# Tuning a nanobody against a Cardiobacterium DUF4878 protein

An arginine sits in a helix near the end of our target, a DUF4878 domain-containing protein from Cardiobacterium. Beside it, strands and a loop complete the site facing a 113-residue nanobody.

Target sequence: MKKHLFPLIAALAFPLAHAADSALDAARLFFEAVRDQQGAAAVAQLAIPADQRDAFQKMIDNGDITRIFAEHGGIERFSIDETGVKDTQHQLVRVTVHSKDGNSAPFGDILIIHTDDRGWLVDARSF

Starting nanobody: DVQLVESGGGLVQPGGSLRLSCAASESGVILPSIAWYRQGPGEQRELVAVITKDGITLYADSVKGRFTISRDNAKNMVYLLMSNLRPEDTAVYYCNRQRLEPWGQGTQVTVSS

Backbone model:
């Protein structure tokens, strides 16, 4: 962490530290928000056309994604792994859902993109 | 969900080429972002390449410069052109959506002299 990471302010001279630092961080923030049905937080980590933002947020708030895993007691956590398939502006990460009954299943290989103004974001084209 | 059907595999000598095809089993299905995966003997299934529905392509390092993924939206097909094939490319190749299940039967590629 610590010193060389300092308070992750994007503000000053150092760009990367504050926005999602990596594709893995972007995915983690997004999928945690999905698990917790926090649509606004999820959309904040999402590259999505502006006219689709409210519908996607509502889908998450309403539990439309999390309901898929209700037969397994709900989502306990997601794990995020690198796939190695990437270029300078795109990465695919592998997302595994771990349900509260101990079931684990692939959620998918999810596209994460680097944007000029918001850093790494989950790309809505993965959904 | 849509069933995907892989075809075009076969036996080829090192340095050879093959083109794999990925199609929906049912007509009228518009293919989303599609990825190719492969599973060699005794190995886990690994991601090879992906093409988004708007045409962005990404590749695993092991195939960059040798494999080309493409799509023909008019025919609703996705292709993997494999060139300069090596014995380590021997595997069953699968195409799938990025959600990873269900899997088709795959198409066998064998690179052997």

Numbering runs sequentially along each chain, without an antibody scheme. That arginine, target Arg125, meets the binder's CDR2, which also covers target His90 and Leu92, while CDR3 lies along target Asp109. Every structure and outcome here comes from computation, not measurement.

## Leu100→Ile

Q: Is predicted binding up, down or flat after Leu100→Ile in CDR3?

A: Flat. Leucine rests against target Gly108 and Asp109, whereas isoleucine only grazes Phe107, suggesting that this packing is dispensable. Leu100 stays.

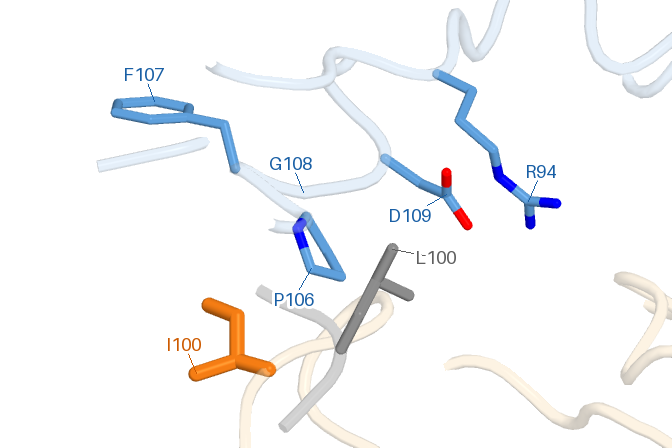
Leu100→Ile, old side chain gray and new orange, with target Phe107, Gly108 and Asp109 in blue. Only one of the repeated predictions is pictured each time, with dashes for its possible hydrogen bonds; the description keeps to bonds found in a majority of the models.

## Leu58→Ser

Q: What is the predicted consequence of Leu58→Ser in CDR2?

A: Greatly reduced binding. Leucine covers target Lys86, Asp87, His90 and Leu92, while the serine variant cannot be placed reliably. A small polar group probably leaves this patch unfilled.

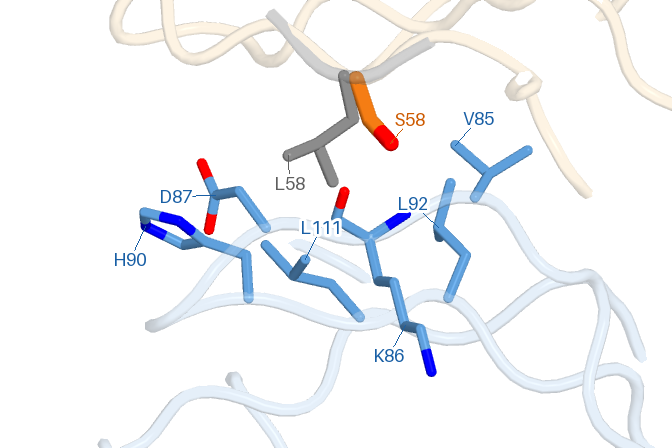
Leu58→Ser overlaid on the earlier pose, near target Lys86, His90 and Leu92.

## Val50→Pro/Asp54→Ile/Glu101→Pro

Q: Does Val50→Pro/Asp54→Ile/Glu101→Pro enhance modelled binding?

A: No, it reduces it sharply, leaving no trustworthy pose. In the working design, CDR2's Val50 touches target Leu92 and Asp54 forms a salt bridge with Arg125, while CDR3's Glu101 skims Pro106. Lost charge or proline's backbone constraints could be responsible.

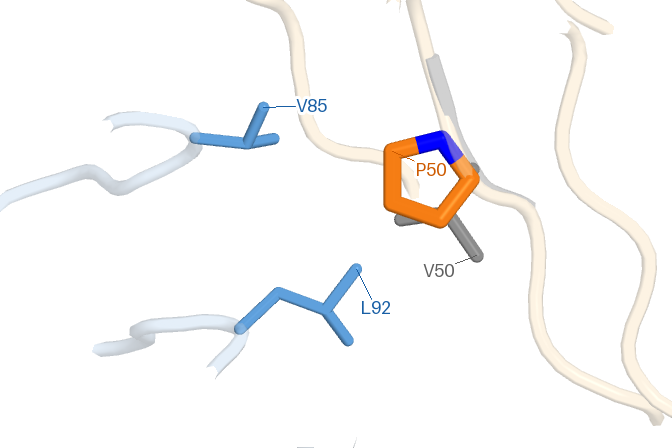
Val50→Pro beside target Val85 and Leu92.

## Arg99→Gly

Q: Up, down or flat: predicted binding after Arg99→Gly in CDR3?

A: Flat. Neither residue makes much contact with the target, and binder Leu100 leaves target Gly108 and Asp109 at no evident cost. The working design is unchanged.

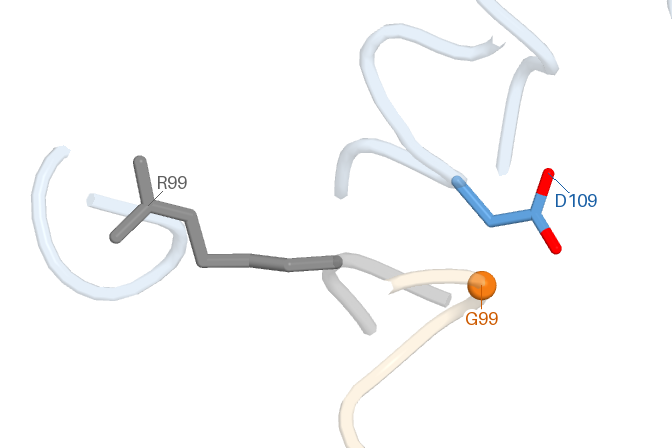
Arg99→Gly near target Asp109, with the old binder overlaid on the new pose.

## Asp54→Glu

Q: How would you summarise the computed effect of Asp54→Glu?

A: Essentially unaltered binding. Glutamate preserves both the packing and the salt bridge with target Arg125, so a longer acid seems tolerated. Asp54 stays.

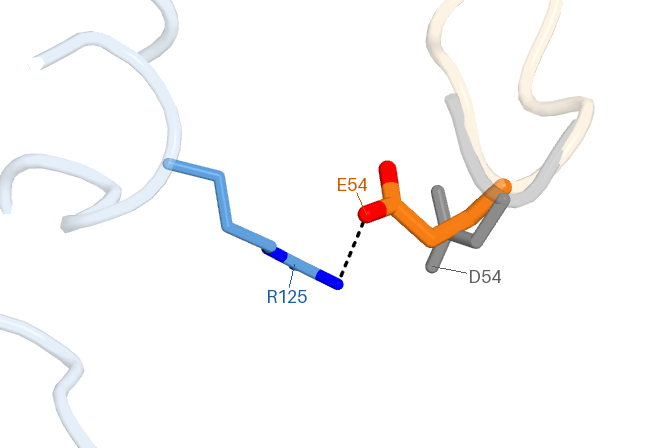
Asp54→Glu beside target Arg125.

## Leu58→Val

Q: Does Leu58→Val enhance predicted binding?

A: Yes, and Val58 enters the working design. It retains target Lys86, His90 and Leu92 and exchanges Asp87 for Val85. Compact but, unlike serine, nonpolar, valine plausibly fits this patch better.

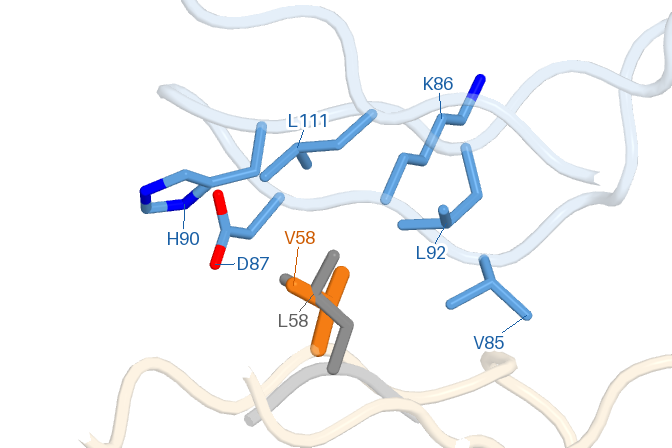
Leu58→Val among target Val85, Lys86, Asp87, His90 and Leu92.

## Tyr59→Trp

Q: Is modelled binding up, down or flat after Tyr59→Trp in CDR2?

A: Down, so Tyr59 stays. Tyrosine brushes target Gly84, Val85 and Lys86, while tryptophan gains a backbone hydrogen bond with Lys86. These contacts do not explain the loss.

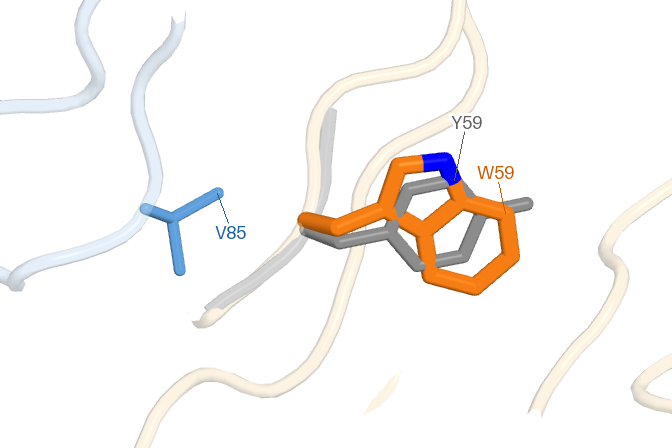
Tyr59→Trp beside target Val85.

## Asp54→Ser

Q: What is the expected consequence of Asp54→Ser?

A: Greatly reduced binding. A hydrogen bond replaces the salt bridge with target Arg125. Binder Arg99 also approaches the like-charged target Arg94, and binder Leu100 loses packing. Since glutamate is tolerated, the negative charge probably matters.

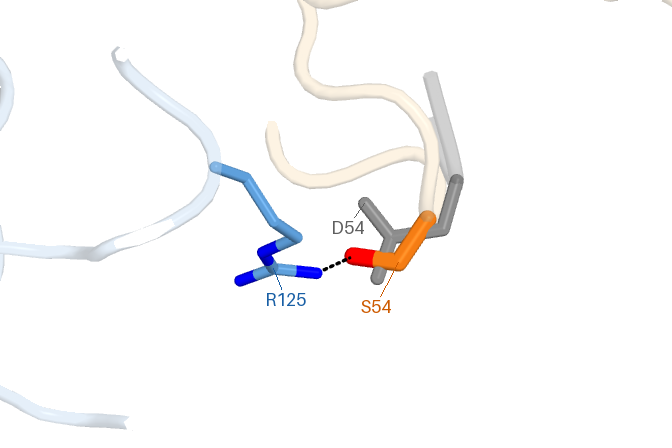
Asp54→Ser beside target Arg125.

## Ile56→Leu/Gln98→Arg/Arg99→Gly

Q: Does Ile56→Leu/Gln98→Arg/Arg99→Gly enhance predicted binding?

A: Yes, and all three mutations carry forward. CDR2's Leu56 still touches target His90. CDR3's Arg98 keeps the backbone pairing with target Asp109, while its other hydrogen bond moves from the backbone of Asp109 to that of Phe107. Position 99 remains peripheral. Binder Ser33 and Thr52 now engage target Arg125, and Leu100 trades Asp109 for Phe107. Arg99→Gly alone is neutral in the starting design, but no single mutation can be credited here.

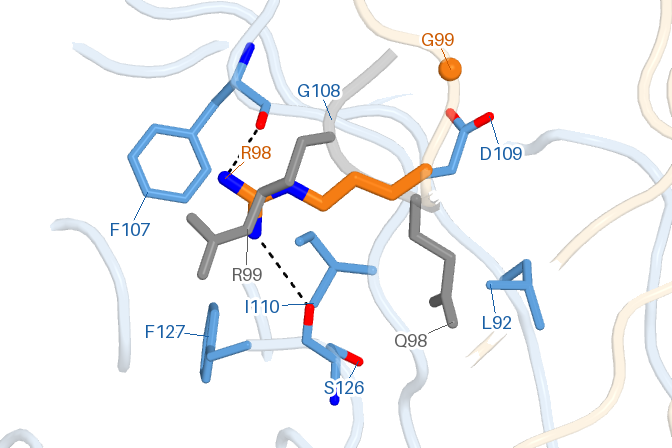
Gln98→Arg/Arg99→Gly near target Phe107, Asp109 and Ile110.

## Ser33→Ala/Leu56→Tyr/Val58→Thr

Q: Up, down or flat: computed binding after Ser33→Ala/Leu56→Tyr/Val58→Thr?

A: Far down, with no dependable placement. Alanine removes a CDR1 hydroxyl that bonds to the backbone of target Arg125, tyrosine adds bulk by His90, and threonine brings polarity to Val85 and Leu92. The last recalls Leu58→Ser, though any could contribute.

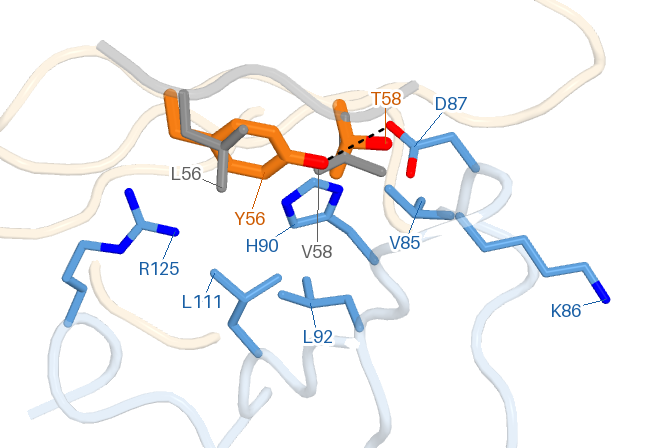
Leu56→Tyr/Val58→Thr near target Val85, His90, Leu92 and Arg125.

## Ser33→Met

Q: How would you summarise the predicted effect of Ser33→Met?

A: Enhanced binding, and Met33 joins the working design. The hydrogen bond to target Arg125 gives way to packing against Ser126. Binder Arg98 gains packing with target Asp109, while Leu100 leaves Gly108. Methionine's flexible chain may fill space beyond serine's reach.

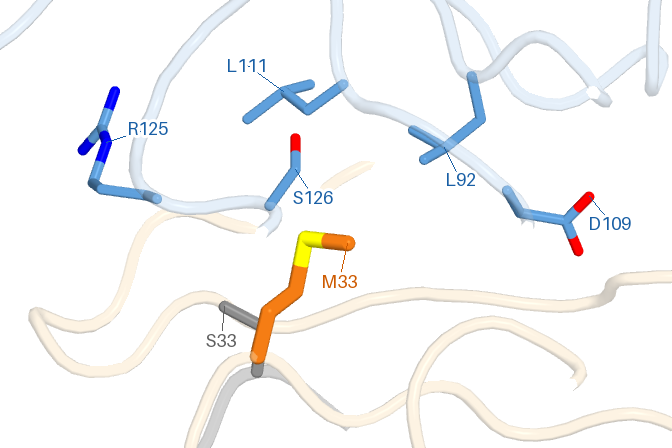
Ser33→Met near target Leu111, Arg125 and Ser126.

## Tyr59→Asn

Q: Does Tyr59→Asn enhance modelled binding?

A: No, it is about the same, and Tyr59 stays. Tyrosine by now shares a backbone hydrogen bond with target Lys86, whereas asparagine merely brushes Val85 and Lys86. That bond appears to add little.

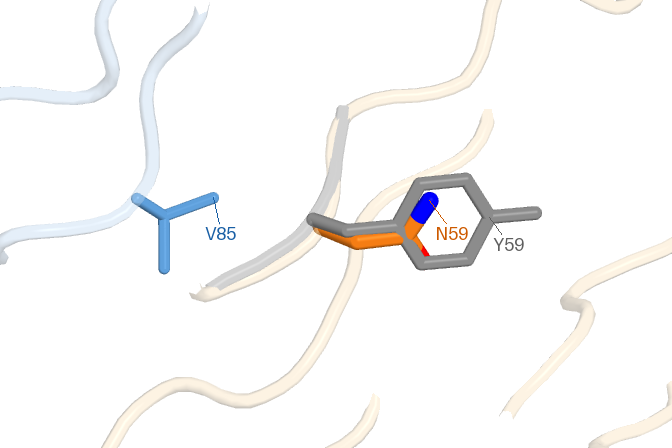
Tyr59→Asn beside target Val85.

## Val58→Met/Tyr59→Val/Arg98→Ser

Q: Is predicted binding up, down or flat after Val58→Met/Tyr59→Val/Arg98→Ser?

A: Down. Met58 keeps valine's partners, but Val59 loses the bond to target Lys86. Ser98 retains only the backbone pairing with target Asp109, giving up arginine's bond to Phe107 and its packing along Phe107, Asp109 and Ile110. That loss is a plausible cause, though untested alone.

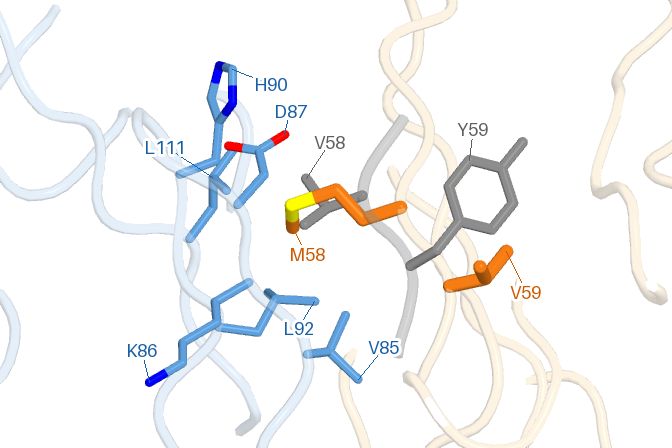
Val58→Met/Tyr59→Val near target Val85, Lys86, His90 and Leu92.

## Met33→Asn/Gly99→Arg/Glu101→Ser

Q: What is the computed consequence of Met33→Asn/Gly99→Arg/Glu101→Ser?

A: Greatly reduced binding. Asn33 swaps packing against target Ser126 for a hydrogen bond to Arg125's backbone. Arg99 makes only glancing contacts, and position 101 has no stable partner either way. Binder Arg98 loses its bond to target Phe107, and Leu56 leaves Arg125. The cost may be shared among these changes.

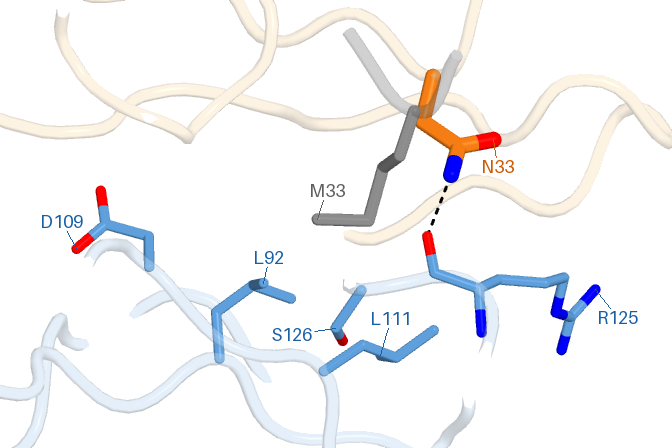
Met33→Asn near target Arg125 and Ser126.

## Met33→Glu/Thr52→Phe/Arg98→Lys

Q: Does Met33→Glu/Thr52→Phe/Arg98→Lys enhance predicted binding?

A: No, it is roughly unaltered, and the working design stands. Glu33 scarcely reaches target Ser126, while CDR2's Phe52 adds Leu111 to its Arg125 contact. Lys98 keeps the backbone pairing with target Asp109 but exchanges Phe107 and Ile110 for Gly108 and a bond to Ser126's backbone. Gains and losses may cancel.

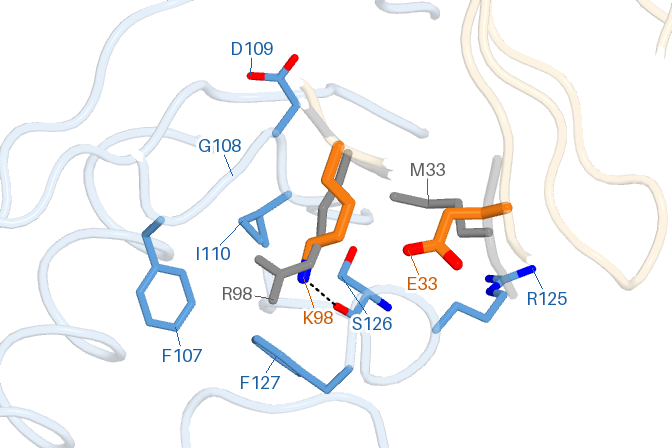
Met33→Glu/Arg98→Lys near target Phe107, Asp109, Arg125 and Ser126.

## Tyr59→Leu

Q: Up, down or flat: expected binding after Tyr59→Leu?

A: Flat, so Tyr59 stays. Like asparagine, leucine drops the backbone bond and only skims target Val85 and Lys86, again suggesting that the bond is optional.

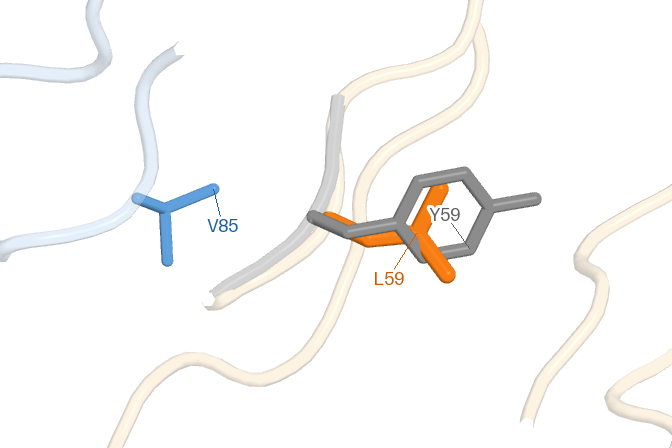
Tyr59→Leu beside target Val85.

## Ser33→Met/Ile56→Leu/Leu58→Val/Gln98→Arg/Arg99→Gly

The best design overall carries these five mutations. It is predicted to bind far better than the starting nanobody, with a confidently modelled interface.

Final nanobody: DVQLVESGGGLVQPGGSLRLSCAASESGVILPMIAWYRQGPGEQRELVAVITKDGLTVYADSVKGRFTISRDNAKNMVYLLMSNLRPEDTAVYYCNRRGLEPWGQGTQVTVSS

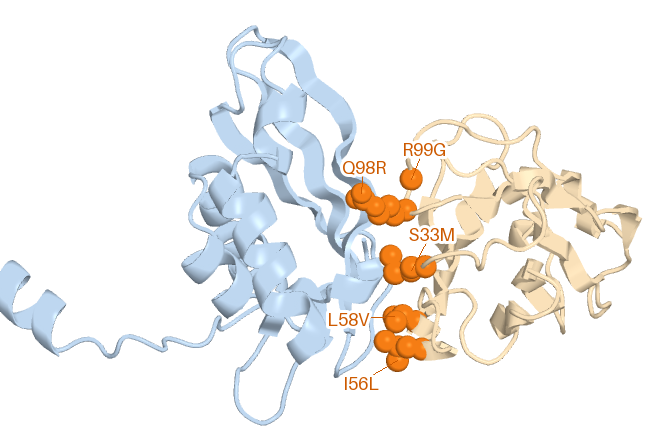
The final complex, target pale blue and binder pale orange, with mutated side chains as orange spheres.

What, then, does this target want? Around its Arg125 and Ser126, the predictions favor an acid at binder position 54, either aspartate or glutamate, and methionine at 33. Over target Val85, His90 and Leu92, they favor a compact hydrophobic residue at 58, with Leu56 alongside. Along target Phe107 to Ile110, the favored designs pair backbones through position 98 and carry a long basic side chain there, followed by glycine, although that preference rests on combined mutations.

Framework residues, never varied, also contribute contacts: binder Tyr37 meets target Asp109, Leu47 covers Thr83, Val85 and Leu92, and Lys64 bonds to Lys86's backbone.

The predictions argue against removing the charge at 54, making 58 small and polar, or placing tryptophan at the otherwise fairly tolerant 59. As positions 33 and 59 suggest, an extra hydrogen bond alone is no assurance of better predicted binding.